Mutations in a nanobody designed against an XRE family transcriptional regulator

The target is a bacterial transcriptional regulator of the XRE family.

Target sequence: MNTRLSVIVGCNIKRHRKKLCLSQEKLAERAGLHRTYIGGVERGERNITLDSLQVIAIALNIAPTKLIMETNNV

Starting nanobody, numbered sequentially like the target: QVQLVESGGGLVQAGGSLRLSCAASGSSYIPVLAGWYRQAPGKQRELVATISSSGRINYADSVKGRFTISRDNAKNTVYLQMNSLKPEDTAVYYCRHLYWISGRGYEYWGQGTQVTVSS

Structure prediction before any mutation:
């Protein structure tokens, strides 16, 4: 896999958010972050901080490792 | 069991100031996120201000420049200084803490404190 980690994390956040039927705005509210931050992170346009990763994982009710793990692209 | 107790709410004239406090008891841990949310009658609850364990602060656009969040870790207390208050700031203000303990997330809310801004 030659996908940048920021893109992997963004895709994972988006996938888990959609499983919970949450808008980006609702996820941002749950994570205590600005609504535009979630959008940038999901698109891979921002390097997420570890603090932000942790609060997003809590908001999605998953372990942070689930956000870092590569998806199978085959 | 963590308990959050808000104080400092009340009635104030437009242009005035209030300082909200949220004291946490029942935990020796520093929350990974602490903050203030508000709910006005007939509206959804909205984020007002948050502060992370590393000191990262986030404000709602509607309060930037008027509200200031701070934390005193020795007292397990988070503050919200609200200046230049407007009638549209009228709401119940809730304190919220998130903890990460032994690989699990925990969420706690206070009971809420009423802030009323009269014109």
């Amino acid at each position: 896999m030659n996908t940048r980690l920021s893109v992997i994390v963004g895709c994972n956040i988006k996938r888990h958010r959609k499983k919970l039927c949450l808008s980006q705005e609702k996820l941002a509210e749950r994570a205590g972050l600005h609504r535009t931050y979630i959008g940038g992170v999901e698109r891979g346009e921002r390097n997420i901080t570890l603090d932000s990763l942790q609060v997003i994982a809590i908001a999605l009710n998953i372990a942070p490792t689930k956000l870092i793990m590569e998806t199978n692209n085959v | 069991q963590v308990q959050l107790v808000e104080s400092g709410g009340g009635l104030v004239q437009a242009g005035g100031s209030l300082r909200l406090s949220c004291a946490a008891s029942g935990s020796s841990y520093i929350p990974v996120l602490a903050g203030w949310y508000r709910q006005a009658p007939g509206k959804q609850r909205e984020l007002v201000a948050t502060i992370s364990s590393s000191g990262r602060i986030n404000y709602a656009d509607s309060v930037k420049g008027r509200f200031t969040i701070s934390r005193d870790n020795a007292k397990n207390t988070v503050y919200l200084q609200m200046n230049s208050l407007k009638p549209e700031d009228t709401a119940v203000y809730y304190c919220r803490h998130l903890y990460w303990i032994s690989g699990r997330g925990y969420e706690y809310w206070g009971q809420g404190t009423q802030v009323t801004v009269s014109s």

All structures and effects described here are a model's predictions and have not been verified by experiment.

In round 1, Arg56 to Trp in CDR2 yields a binder predicted to grip the target about as firmly as the starting design, which remains the baseline. Arginine only grazes target Ser52, whereas tryptophan rests against target Leu33 and Asp51. However, binder Ser52 loses its hydrogen bond to Asp51, which may cancel the benefit of the added packing.

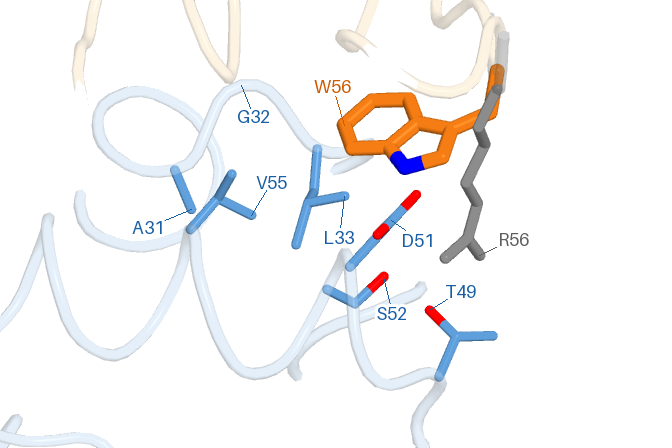
Arg56 to Trp, with the old side chain gray, the new one orange, and target residues including Leu33, Asp51 and Ser52 blue. Each close-up shows one of several predicted models, with close polar atoms joined by dashes; only those that persist from model to model count as bonds in the text.

In round 2, with Leu33 to Asp in CDR1 and Asn58 to Ser in CDR2, the binder's hold is predicted to loosen greatly. In the baseline, binder Leu33 lightly contacts target Ala31, Gly32 and Val55, while Asn58 hydrogen-bonds to the Gly32 backbone and lies against target Leu33 and His34. The variant cannot be placed reliably. A charge beside nonpolar residues could be responsible, as could a serine too short to replace asparagine.

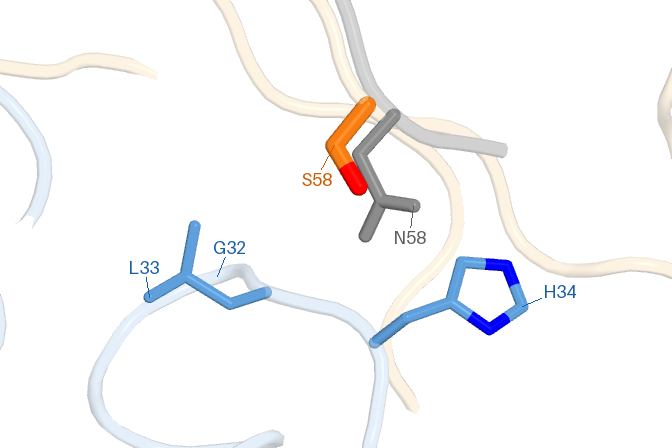
Asn58 to Ser beside target Gly32, Leu33 and His34.

Round 3 changes Arg96 to Glu in CDR3, and the prediction is, in short, much worse. Arginine hydrogen-bonds to the backbone of target Arg30 and packs against that residue. Glutamate, which gives no dependable binding geometry, cannot donate such a bond and may be repelled by nearby target Glu29.

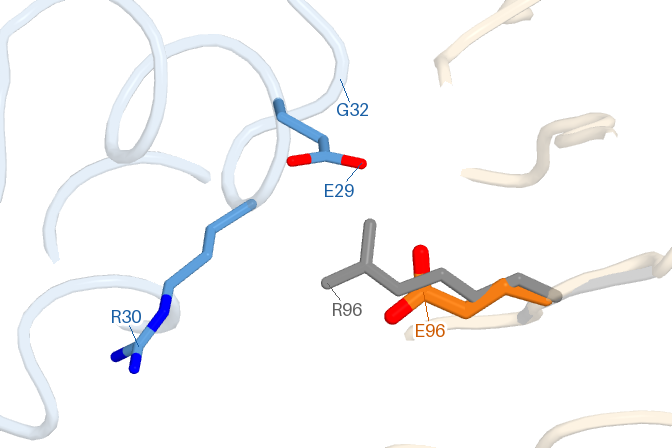
Arg96 to Glu, overlaid on the baseline pose, with target Glu29, Arg30 and Gly32.

In round 4, Arg56 to Gly with Leu98 to Trp yields a binder expected to grip far less firmly than the baseline. Arg56 makes little contact, but Leu98 in CDR3 sits against target Ile58. Tryptophan may be too bulky there, although the uncertain pose and the paired mutation leave the cause open.

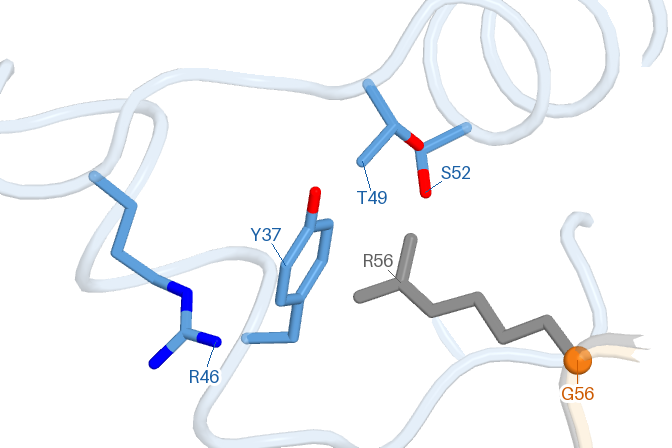
Arg56 to Gly, overlaid on the baseline pose, near target Thr49 and Ser52.

With Arg96 to Ser in round 5, the modelled hold weakens sharply. No convincing complex emerges, and serine is probably too short to reach the target Arg30 backbone. Since a neutral replacement fails as the acidic one does, losing arginine's reach and hydrogen bond explains both results better than repulsion alone.

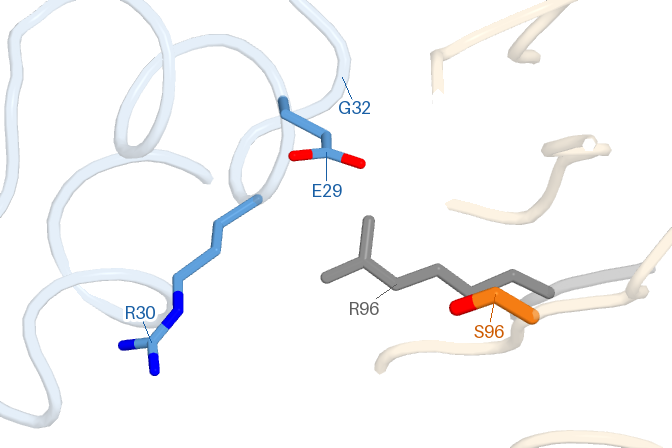
Arg96 to Ser beside target Glu29, Arg30 and Gly32.

For round 6, Ser54 to Leu with Arg56 to Tyr, the computed verdict is much worse. Leucine removes the CDR2 hydroxyl that bonds to target Asp51, and the binder's placement becomes uncertain. As position 56 tolerates an aromatic ring in round 1, a hydrophobic leucine beside the carboxylate is the likelier culprit, though it is not tested alone.

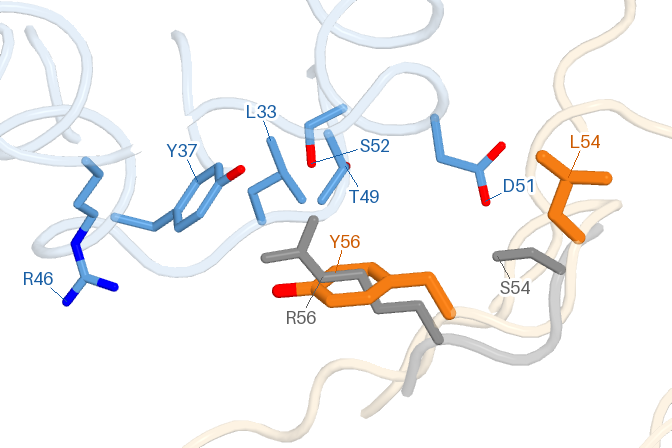
Ser54 to Leu and Arg56 to Tyr near target Thr49, Asp51 and Ser52.

In round 7, Tyr59 to Gln with Leu98 to Arg gives a binder with a far weaker predicted grip. Baseline Tyr59 only brushes target His34, while Leu98 meets the hydrophobic target Ile58. A charged arginine may suit that surface poorly, but there is no trustworthy pose to confirm this.

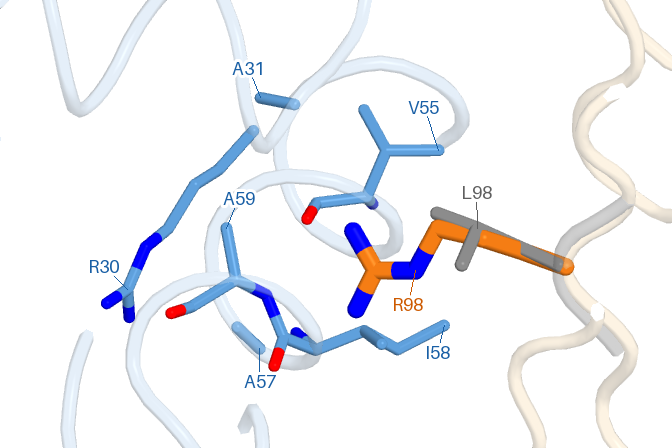
Leu98 to Arg, overlaid on the baseline pose, near target Ala31, Val55 and Ile58.

With Tyr29 to Phe and Ser54 to Gly in round 8, the hold is expected to stay about the same, and the baseline is kept. Binder position 29, in CDR1, has no persistent target contact with either ring. Gly54 gives up serine's bond to target Asp51. Elsewhere, binder Leu47 gains a backbone hydrogen bond to target Glu29, while binder Tyr37, Arg96 and Leu98 lose packing against target Glu29, Arg30 and Ile58, respectively. The contacts do not show why these losses cost so little.

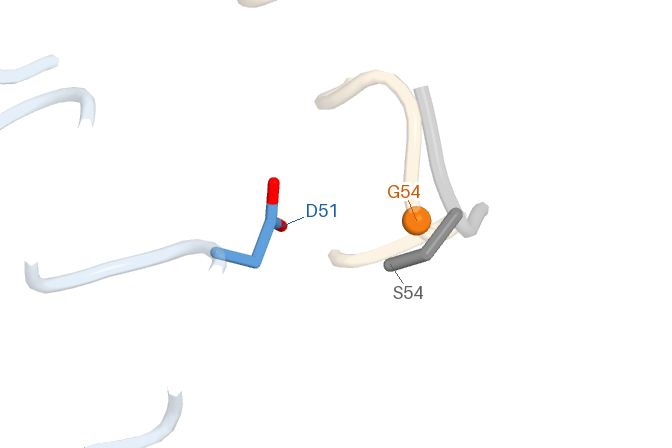
Ser54 to Gly beside target Asp51.

Round 9 combines Val32 to Asn with Ser54 to Gly, and the prediction is, in a word, better. Asn32 in CDR1 keeps valine's contact with target Gln54 and also reaches Ile58. Gly54 now bonds to target Asp51 through its backbone, perhaps helped by glycine's flexibility. Binder Leu33 and Trp100 gain packing against target Gly32 and Ile62, respectively. Round 8 hints that glycine is not sufficient, but neither mutation is isolated. Both enter the baseline.

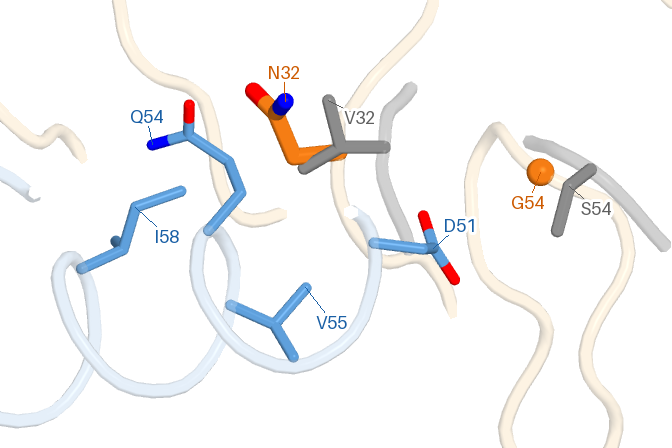
Val32 to Asn and Ser54 to Gly with target Asp51, Gln54, Val55 and Ile58.

In round 10, Ser53 to Tyr in CDR2 yields a binder predicted to grip more firmly than the new baseline, and it is carried forward. Both side chains merely skim target Asp51, so the contacts do not explain the gain.

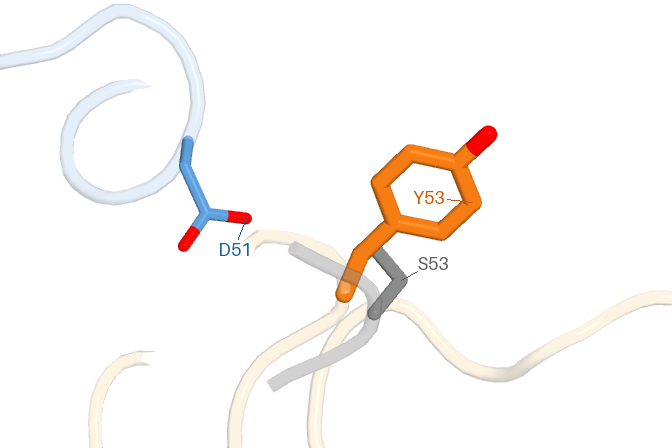
Ser53 to Tyr beside target Asp51.

With Ser52 to Leu and Arg56 to Glu in round 11, the modelled hold tightens. Leu52 trades a hydrogen bond to target Asp51 for packing against Asp51 and Val55. Arg56, which by now bonds to target Ser52, gives way to a glutamate that bonds to target Thr49. Framework Asp61 also recovers two contacts seen in the starting design, a hydrogen bond to target His34 and a salt bridge with Arg35. Covering the nonpolar valine and pairing a carboxylate with threonine could each help, and both mutations join the baseline.

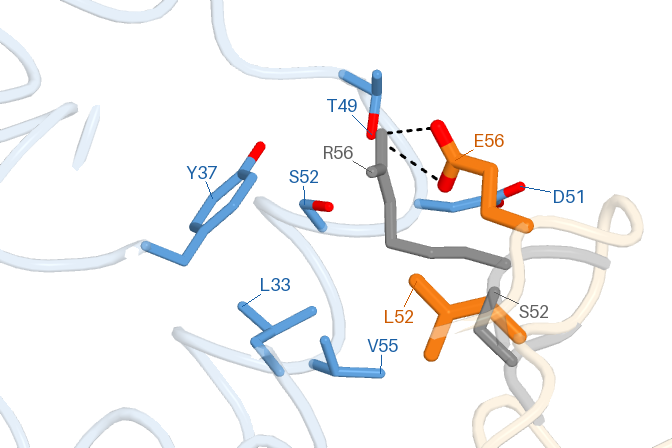
Ser52 to Leu and Arg56 to Glu with target Thr49, Asp51, Ser52 and Val55.

For round 12, Asn32 to Ile with Glu56 to Arg, the one-word prediction is worse. Ile32 keeps target Gln54 but contacts Val55 in place of Ile58, and Arg56 lies against target Tyr37 instead of bonding to Thr49. The Asp61 salt bridge disappears, as does the packing of binder Leu98 and Trp100 against target Ile58 and Ala63. Such scattered losses suggest a shift of the interface, which either mutation might cause.

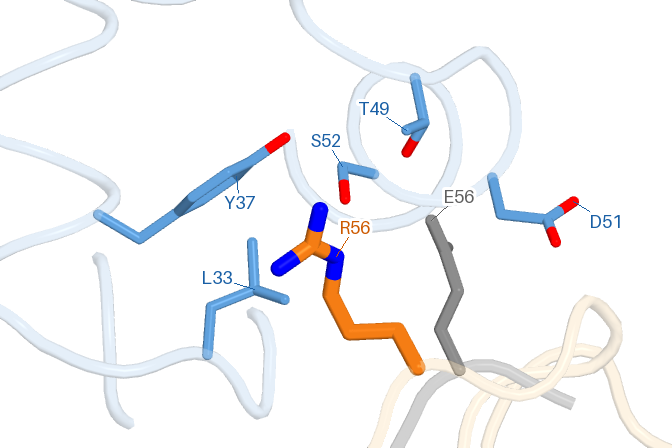
Glu56 to Arg near target Tyr37, Thr49 and Ser52.

In round 13, Leu52 to Phe with Leu98 to Asp produces a binder expected to grip far less firmly. The baseline leucines cover target Asp51, Val55 and Ile58, and the variant finds no reliable pose. The ring may crowd position 52, or aspartate may bring an unpaired charge against Ile58.

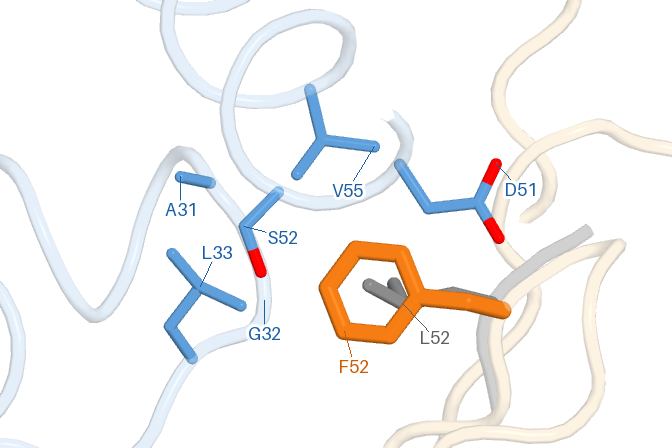
Leu52 to Phe, overlaid on the baseline pose, near target Leu33, Asp51 and Val55.

With binder Leu33 changed to Asn in round 14, the hold is predicted to loosen. Leucine lies against target Gly32 and Val55, whereas asparagine retains only Val55. The two are similar in shape, so this patch appears to prefer a nonpolar partner, consistent with round 2.

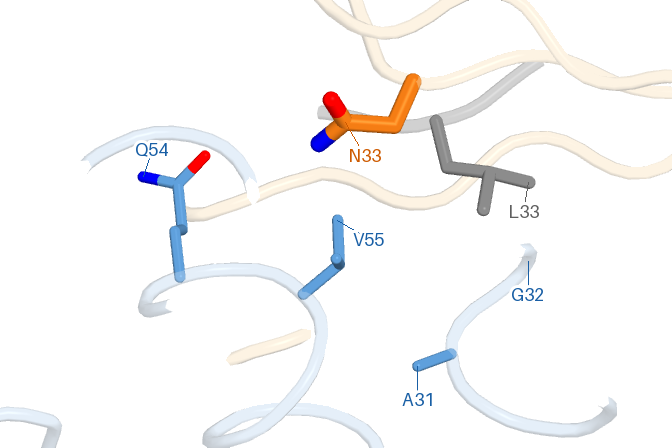
Leu33 to Asn with target Ala31, Gly32, Gln54 and Val55.

Round 15 pairs Tyr53 to Lys with Tyr99 to Phe, and the computed effect is best summed up as neutral, leaving the baseline unchanged. Before and after, position 53 only grazes target Asp51, and position 99 in CDR3 only grazes target Ile58. Lysine forms no salt bridge with the aspartate, and neither tyrosine appears essential.

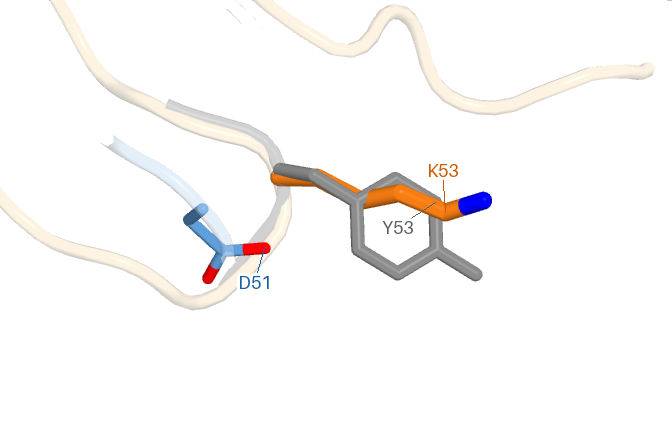
Tyr53 to Lys beside target Asp51.

In round 16, Leu52 to Ser with Tyr53 to Ser yields a binder predicted to grip less firmly than the baseline. Binder Ser52 regains its hydrogen bond to target Asp51 but lacks leucine's contact with Val55, while position 53 stays peripheral. Lost hydrophobic packing may matter, although undoing the favorable mutation of round 10 could also account for the decline.

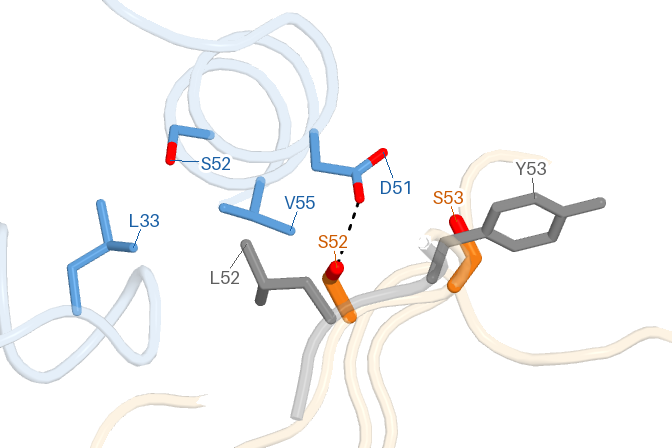
Leu52 to Ser and Tyr53 to Ser with target Leu33, Asp51, Ser52 and Val55.

The best design is that of round 11, carrying Val32 to Asn, Ser52 to Leu, Ser53 to Tyr, Ser54 to Gly and Arg56 to Glu. Its interface is modelled with confidence, and it is predicted to bind far better than the starting design.

Final sequence: QVQLVESGGGLVQAGGSLRLSCAASGSSYIPNLAGWYRQAPGKQRELVATILYGGEINYADSVKGRFTISRDNAKNTVYLQMNSLKPEDTAVYYCRHLYWISGRGYEYWGQGTQVTVSS

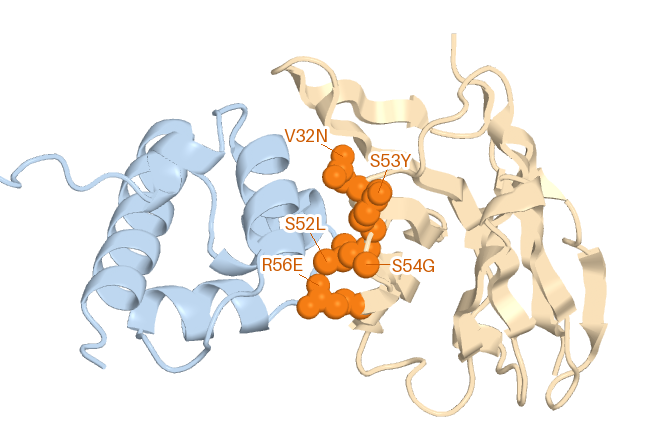
The final complex, with the target pale blue, the binder pale orange and the mutated side chains as orange spheres.

Against this target, the predictions favor nonpolar coverage of the helix bearing Asp51, Gln54, Val55 and Ile58, supplied by binder Leu33, Leu52, Leu98 and Trp100, with Asn32 packing alongside. They also favor hydrogen bonds to the target backbone at Glu29, Arg30 and Gly32, made by binder Tyr37, Arg96 and Thr50, of which only the long donor at 96 is tested by mutation. The preferred design adds a glycine at 54 whose backbone meets target Asp51, and acidic residues at 56 and 61 that face target Thr49 and the His34 and Arg35 pair. At 53, tyrosine is favored over serine, and lysine appears acceptable.

The clearest changes to avoid are a short or acidic replacement for Arg96 and a polar one for binder Leu33. On the weaker evidence of paired mutations, the predictions also disfavor charge or extra bulk at 98, phenylalanine at 52 and leucine at 54.